# Mutating a nanobody against a BlaI/MecI/CopY family regulator

The surface this nanobody covered ran from the target's N-terminus and first helix, across a second helical stretch, to a short strand farther along the chain. The target was a bacterial transcriptional regulator of the BlaI/MecI/CopY family. All structures and binding effects here were predicted by computation, and none is an experimental result.

Target sequence: MKPTDAELEILHVLWANGPSTVRQVHENLSQSRDIGYTTALKLMQIMHEKGLLTRDTDPERNSRSHTYSAAVTEEDTQRGLVDRFVETAFRGSASKLVMQVLGQHKASRQELDEIKDLLSRLDSE

Starting nanobody: QLQLVESGGGLVQAGGSMRLSCAASRNIYFLGVGWHRQAPGKQRELVAKILLLLAAYADSVKGRFTISRDNTKNTVYLQMNSLKVEDTAVYYCAAENLESGEEYWGQGTQVTVSS

Predicted starting complex, target first:
């Protein structure tokens, strides 16, 4: 499933805040840009239909308000974006690209080894 | 719906330095954001691109240009050092959703390197 930019924005809110109602997501998004409540509602309903969100109704809360959770993890989404980024670095480019890990991230030894292996494979192409 | 505004371009002597900024109208953390340039009479080419932990650079600018970002300001930077006359071009900021293929482009900023 390939989330749109607006869908990624909503996923980011849910990963940071946990399960949320449409109102809670809307309030968060409104801090950074103009977005209507009805627009957020429609997007989250569509995202649920697409399988990007799960939805429940908690009887101990307002039963007319659904609580939504991300159906995909942030880690898997980031991995997919990284794979896509690496894939496209060598396709259709007018110039040869050199990949670099940015030095301010604290990564485990395993994560670093995985990134180095990926970059080594790209260099052999 | 996503606006990108470049700044920082201008005239600089060869060997000099310049920093370009690309301010986004909203959060761009999950987007691939980069700089392209187009010199007179040439095709637009990718210069540098950043996503999460990774940066990619054109071979012609490796070691001289550094791409970075400040997520609290929704801004991406291109630090250009040891500038050469052949770096003269209009520099464009572009953002891409790498999953959906949606693209967003700024209007460009002129960088002119004089000898």
């Amino acid at each position: 499933m390939k989330p749109t930019d607006a869908e990624l924005e909503i996923l980011h809110v849910l990963w940071a805040n946990g399960p949320s109602t449409v109102r809670q997501v809307h309030e968060n998004l409104s801090q950074s840009r103009d977005i209507g409540y009805t627009t957020a509602l429609k997007l989250m309903q569509i995202m649920h239909e697409k399988g990007l969100l799960t939805r429940d109704t908690d009887p101990e809360r307002n039963s007319r308000s659904h609580t939504y959770s991300a159906a995909v993890t942030e880690e898997d989404t980031q991995r997919g974006l990284v794979d896509r980024f690496v894939e496209t670095a060598f396709r259709g480019s007018a110039s040869k690209l050199v990949m670099q890990v940015l030095g301010q991230h604290k990564a485990s030894r395993q994560e670093l080894d995985e990134i180095k292996d990926l970059l080594s494979r790209l260099d052999s192409e | 719906q996503l606006q990108l505004v470049e700044s920082g371009g201008g005239l600089v002597q060869a060997g000099g330095s310049m920093r370009l900024s690309c301010a986004a109208s909203r959060n761009i953390y999950f987007l691939g954001v980069g700089w392209h340039r187009q010199a007179p009479g040439k095709q637009r080419e990718l210069v540098a691109k950043i996503l999460l932990l990774l940066a990619a650079y054109a071979d012609s600018v490796k070691g001289r240009f550094t791409i970075s970002r400040d997520n609290t300001k929704n801004t991406v930077y291109l630090q250009m050092n040891s500038l050469k006359v052949e770096d003269t071009a209009v520099y464009y900021c572009a953002a891409e959703n790498l999953e959906s293929g949606e693209e967003y482009w700024g209007q460009g900023t002129q960088v002119t390197v004089s000898s």

Residues are numbered sequentially along each chain, without an antibody numbering scheme. At the start, the binder's CDR1 lay near target D5, H12 and W15, and its CDR3 reached P3 and R84. CDR2 covered target L81 and F85 and paired with the backbone from V98 to L102.

## Step 1: L53I

L53I, in CDR2, left the modelled interaction about as strong as in the starting design, which remained the running best. Leucine had rested against target H105 and I115, while isoleucine met V101, L112 and I115. Both made a backbone hydrogen bond with target L102, so one set of packing contacts apparently substituted for another.

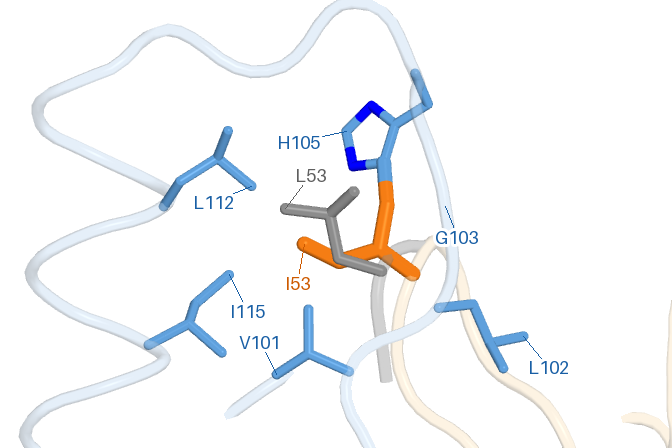
L53I is shown with the old side chain in gray, the new one in orange, and target residues including V101, L102, H105 and I115 in blue. These views use one predicted model apiece and draw its polar contacts as dashes; the text goes by what most predictions agree on, which may be fewer bonds.

## Step 2: L98W

With L98W in CDR3, the modelled interaction got weaker. Leucine had lain against target R84 and F85, its backbone hydrogen-bonded to R84. The variant could not be placed reliably, so crowding by the larger ring is only a possible explanation.

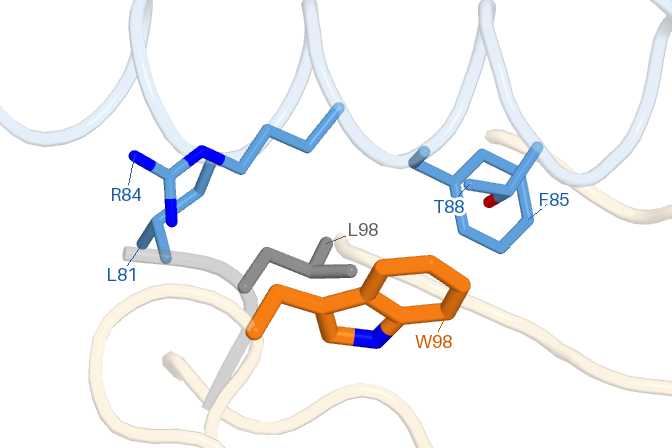
L98W is shown beside target L81, R84, F85 and T88.

## Step 3: L53S

L53S strengthened the modelled interaction and became the running best. Serine hydrogen-bonded to target E114, replacing leucine's contacts with L102, H105 and I115. The binder also shifted: its L54 and A56 reached target V82 and F90, respectively, while several contacts along the target strand were lost. A small polar residue may have suited this spot better than leucine or isoleucine, though the shift makes it hard to credit one bond.

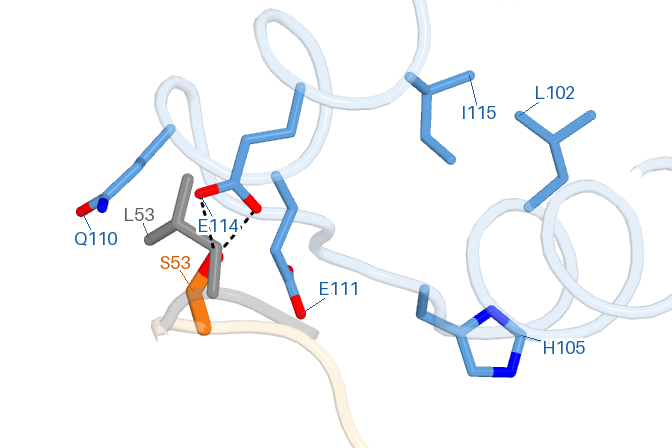
L53S is shown near target L102, H105, E114 and I115.

## Step 4: Y29F

The CDR1 mutation Y29F made no real difference to the modelled interaction and was not kept. Tyrosine had only grazed target Q78 and Q110, whereas phenylalanine settled against H12. Binder N97 and Y104 gained hydrogen bonds to target D5, but binder E102 lost one and F30 left target E74. The gains and losses may have cancelled.

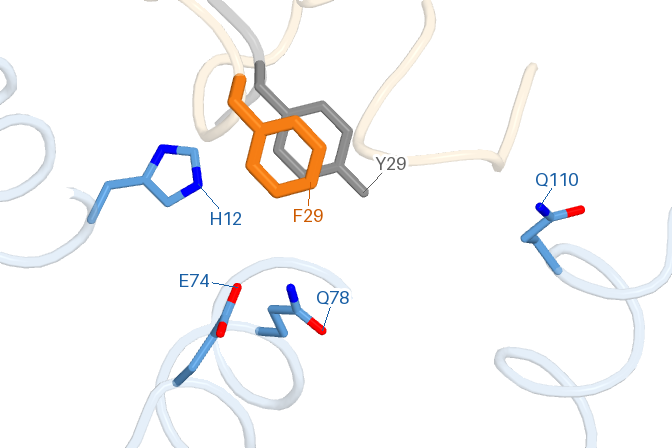
Y29F appears with target H12, E74, Q78 and Q110.

## Step 5: N97T

The modelled interaction weakened with N97T in CDR3. Asparagine had hydrogen-bonded to the backbone of target P3. Threonine is shorter and branches near the main chain, so it may have failed to reach, but there was no dependable pose to confirm this.

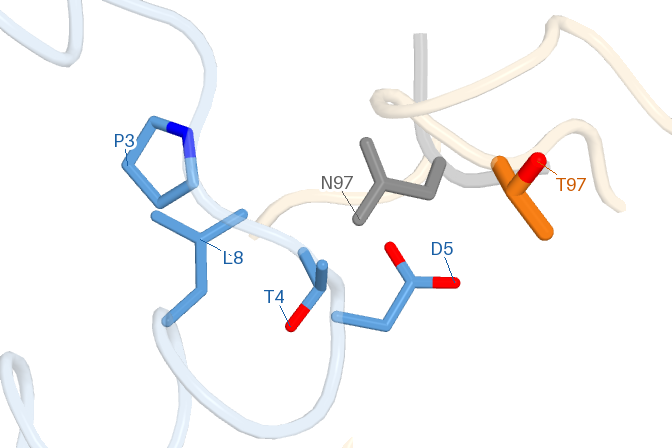
N97T is shown by target P3, T4, D5 and L8.

## Step 6: L51T

L51T, in CDR2, made the modelled interaction much weaker. Leucine had sat against target L81, V82 and F85, a hydrophobic patch on a helix. The variant's placement was uncertain, but a shorter side chain bearing a hydroxyl would probably cover that patch poorly.

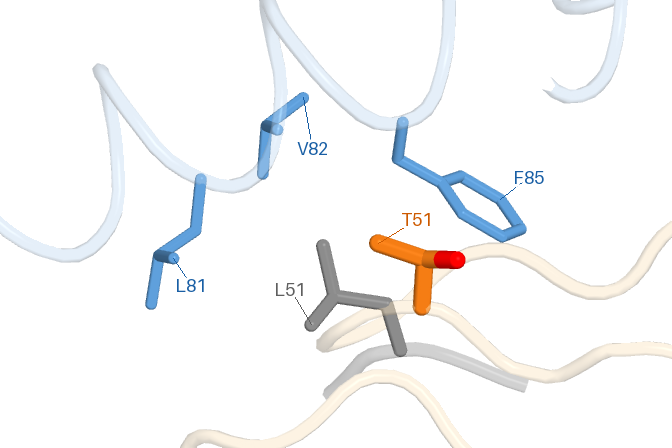
The L51T variant is laid onto the earlier design's pose beside target L81, V82 and F85.

## Step 7: R26H/Y29R/G32A

Together, the CDR1 mutations R26H/Y29R/G32A gave a stronger modelled interaction, and all were carried forward. Binder R26 had formed a salt bridge with target D5 but also sat near the positive charge of target R33. Histidine gave up the salt bridge and hydrogen-bonded to R33, plausibly relieving repulsion.

Binder R29 lay against target H12 and hydrogen-bonded to it, where tyrosine had made little contact with anything. Binder A32 brushed target F85, whereas glycine had had no steady partner. Elsewhere, binder N27 and F30 picked up target E9 and L8, and the bond from binder S53 to target E114 disappeared. Because the mutations came together, none can be credited alone.

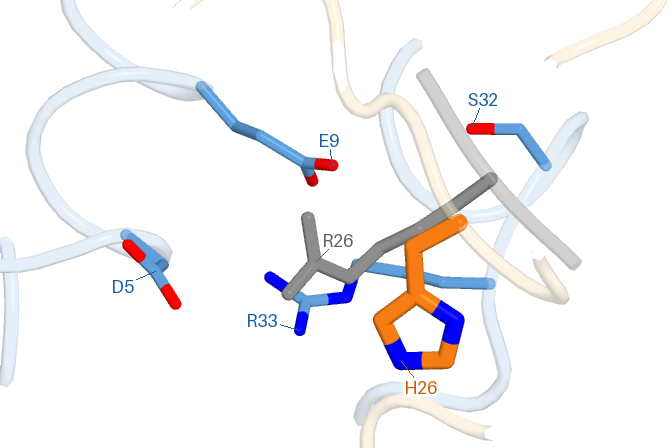
R26H is shown with target D5, E9, S32 and R33.

## Step 8: E99F

The modelled interaction became much stronger with E99F in CDR3, giving a new running best. Glutamate had touched target K2, P3 and L81. Phenylalanine kept those neighbours and added L8, T77, G80 and R84, filling the space between the target's N-terminal segment and the helix carrying L81. Burying an aromatic ring there was probably more favorable than burying a carboxylate, which is costly to strip of water. Binder I50 and A55 also gained contact with target L102.

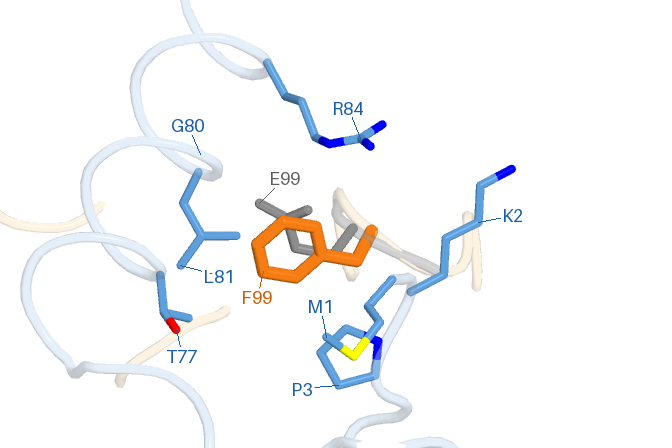
E99F is shown among target K2, P3, T77, G80, L81 and R84.

## Step 9: Y57H

After Y57H in CDR2, the modelled interaction was essentially unchanged, so tyrosine stayed. It had made a backbone hydrogen bond with target V98 and leaned on Q100, while histidine only skimmed F90. Binder L51 gained contact with target V82, but the contacts do not clearly explain why the losses cost so little.

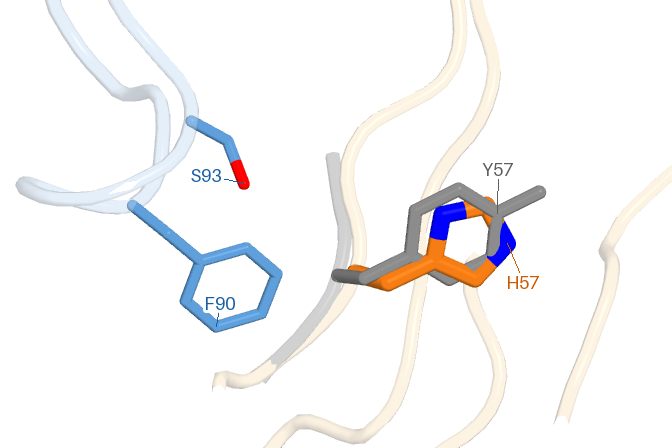
Y57H is shown near target F90 and S93, with the old binder laid onto the new pose.

## Step 10: A58S

A58S neither strengthened nor weakened the modelled interaction appreciably and was set aside. This CDR2 alanine had been in marginal contact with target K96 and L97, and serine found no consistent partner. The position seemed too peripheral for an added hydroxyl to matter.

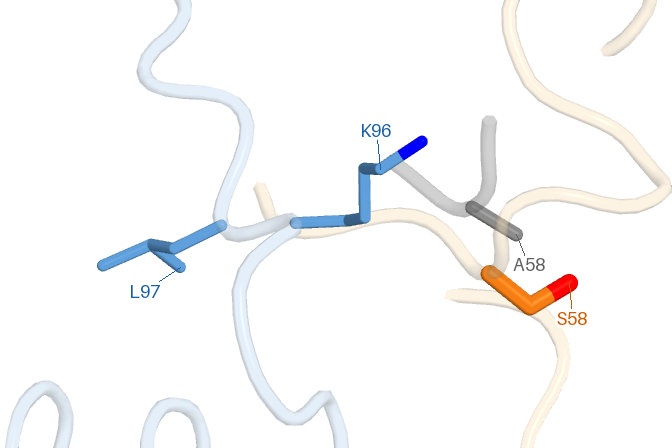
A58S appears beside target K96 and L97.

## Step 11: Y57T

The modelled interaction held level with Y57T, leaving the running best as it was. Threonine preserved the backbone hydrogen bond with target V98 but lost tyrosine's contact with Q100, which suggests that the ring contributed little.

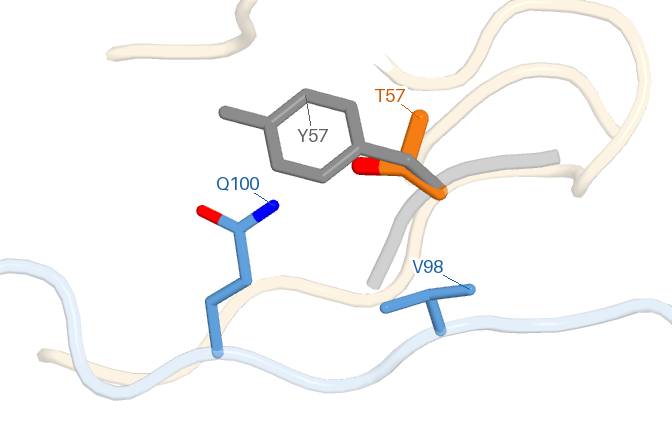
Y57T is shown with target V98 and Q100.

## Step 12: L51Y

L51Y weakened the modelled interaction sharply. In the running best, leucine lay against target L81 and F85, and no trustworthy pose emerged for tyrosine. Taken with L51T, this suggests that the patch needed a nonpolar side chain of about leucine's size and shape.

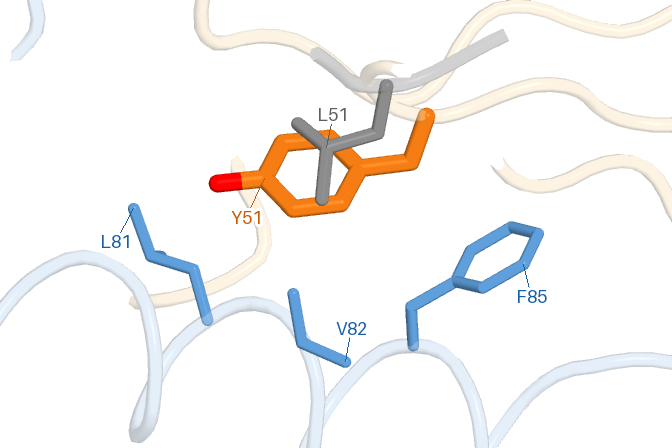
L51Y is shown beside target L81, V82 and F85.

## Step 13: H26Y

H26Y, in CDR1, made the modelled interaction stronger and was carried forward. Histidine had by then simply rested against target R33. Tyrosine retained that contact and also reached target D5, touching it and forming a hydrogen bond. The longer neutral side chain seemed able to engage both of these oppositely charged residues. A close approach between the negative charges of binder E102 and target D5 also vanished, which may have helped.

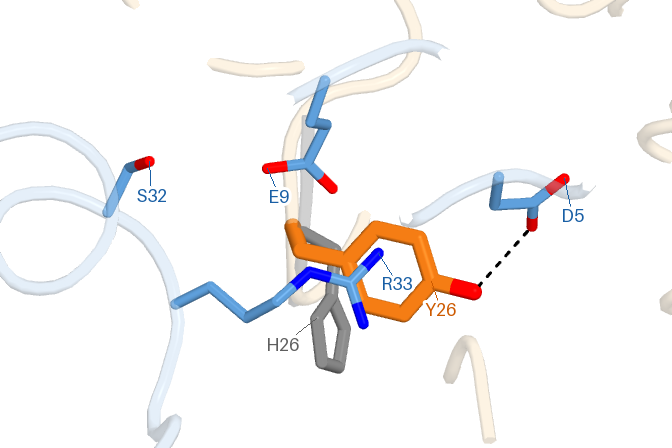
H26Y appears with target D5, E9, S32 and R33.

## Step 14: L51K/L52F/S53A

A far weaker modelled interaction followed L51K/L52F/S53A in CDR2. Beforehand, binder L51 had covered target L81, V82 and F85, binder L52 had touched Q78, and binder S53 had paired with the backbone of L102. The variant could not be positioned with confidence. A charged lysine facing the hydrophobic patch is a reasonable suspect, given the other results at position 51, but its effect was not isolated.

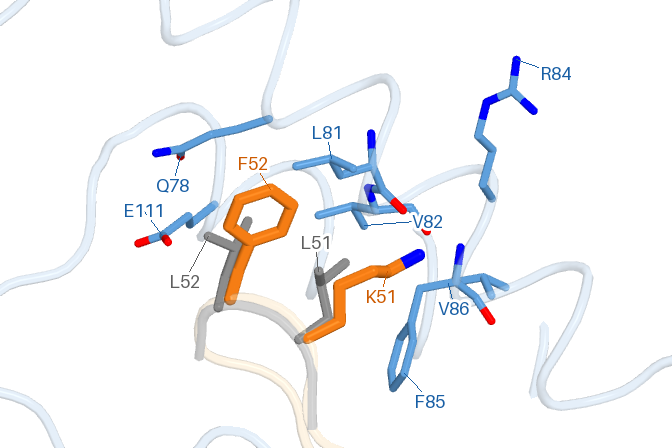
L51K and L52F are shown near target Q78, L81, V82 and F85, with the variant laid onto the earlier design's pose.

## Step 15: K49W

With K49W in CDR2, the modelled interaction got much weaker. Tryptophan touched target F85, as lysine had, but the binder moved. Its R29 exchanged a hydrogen bond to target H12 for a salt bridge with E74, and its N27 and I50 lost target E9 and L102, respectively. The bulky ring may have forced a poorer overall fit, despite some new CDR1 contacts.

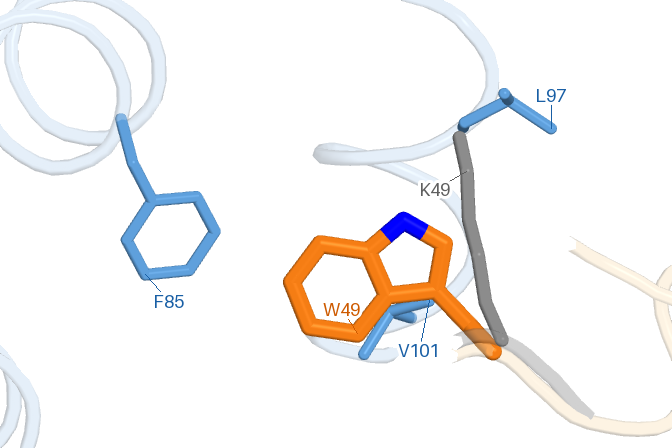
K49W is shown by target F85, L97 and V101, with the old binder laid onto the new pose.

## Step 16: L52N

L52N left the modelled interaction roughly where it was and was not adopted. Leucine had leaned on target Q78, while asparagine hydrogen-bonded to Q78 and E114. The pose shifted, and binder Y26 and N27 lost their contacts with target D5 and E9. Those losses in CDR1 may have offset the new bonds in CDR2.

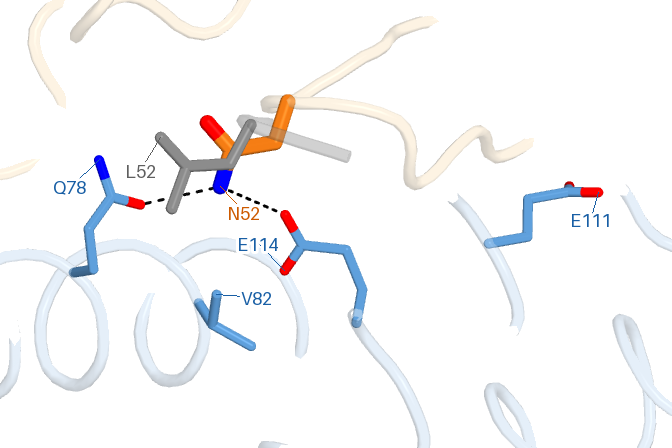
L52N is shown among target Q78, V82, E111 and E114.

## Step 17: F99N

F99N greatly weakened the modelled interaction. Asparagine stayed against target K2 and hydrogen-bonded to the backbone of P3, but lost the ring's contacts with L8, T77, G80, L81 and R84. Binder N97 also lost its own bond to target P3. As the comparison with glutamate had suggested, this site appeared to favor hydrophobic bulk over a polar group.

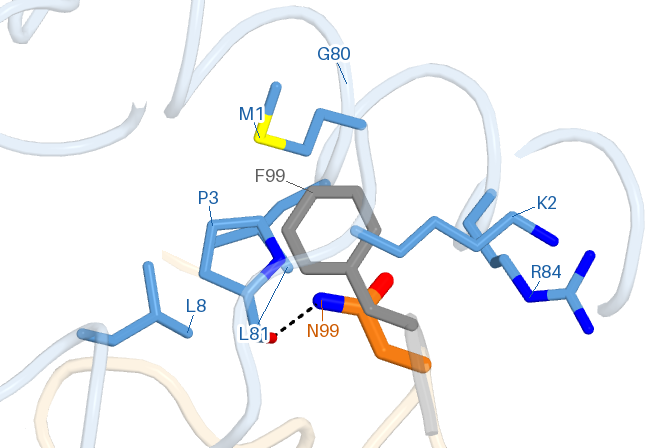
F99N appears with target K2, P3, L8, G80, L81 and R84.

## Step 18: Y57K

The modelled interaction stayed about the same with Y57K, which was not kept. Lysine maintained the backbone pairing with target V98 and hydrogen-bonded to Q100, where tyrosine had packed against it. As with histidine and threonine, side-chain identity seemed to matter little here.

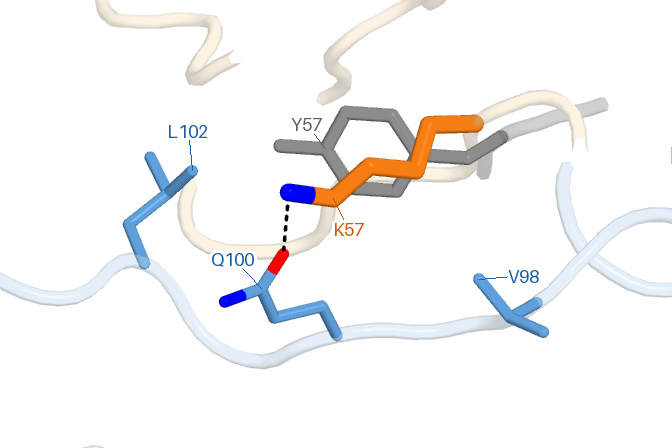
Y57K is shown beside target V98, Q100 and L102.

## The overall best: R26Y/Y29R/G32A/L53S/E99F

The best design came from step 13 and included the changes kept at steps 3, 7 and 8. Its modelled interaction was much stronger than that of the starting nanobody, and its interface was predicted with confidence.

Final sequence: QLQLVESGGGLVQAGGSMRLSCAASYNIRFLAVGWHRQAPGKQRELVAKILLSLAAYADSVKGRFTISRDNTKNTVYLQMNSLKVEDTAVYYCAAENLFSGEEYWGQGTQVTVSS

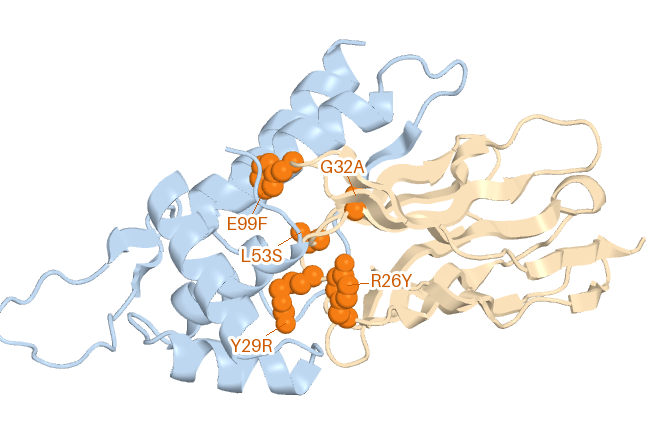
The whole final complex is shown with the target in pale blue, the binder in pale orange, and side chains that differ from the start as orange spheres.

## What this target wants from a binder

The predictions favored well-fitted hydrophobic cover around target L81 and F85. That meant leucine at binder position 51 and phenylalanine at 99, where the ring also reached the target's N-terminal segment. Nearby, binder K49 and L98 were each preferred to tryptophan.

Around that core, the predictions favored neutral hydrogen-bonding side chains on the binder: tyrosine at 26 between target D5 and R33, asparagine at 97 by the backbone of target P3, and a small serine at 53. Binder R29, against target H12, and A32, against target F85, belonged to the best design but were never tested alone. The target segment from K96 to L102 was held largely through backbone pairing with binder positions 53, 55, 57 and 59, and the single substitutions tried at binder 52, 57 and 58 were tolerated without gain.

The predictions argued against polar or oversized residues at binder 51, glutamate or asparagine at 99, threonine at 97, and tryptophan at 49 or 98.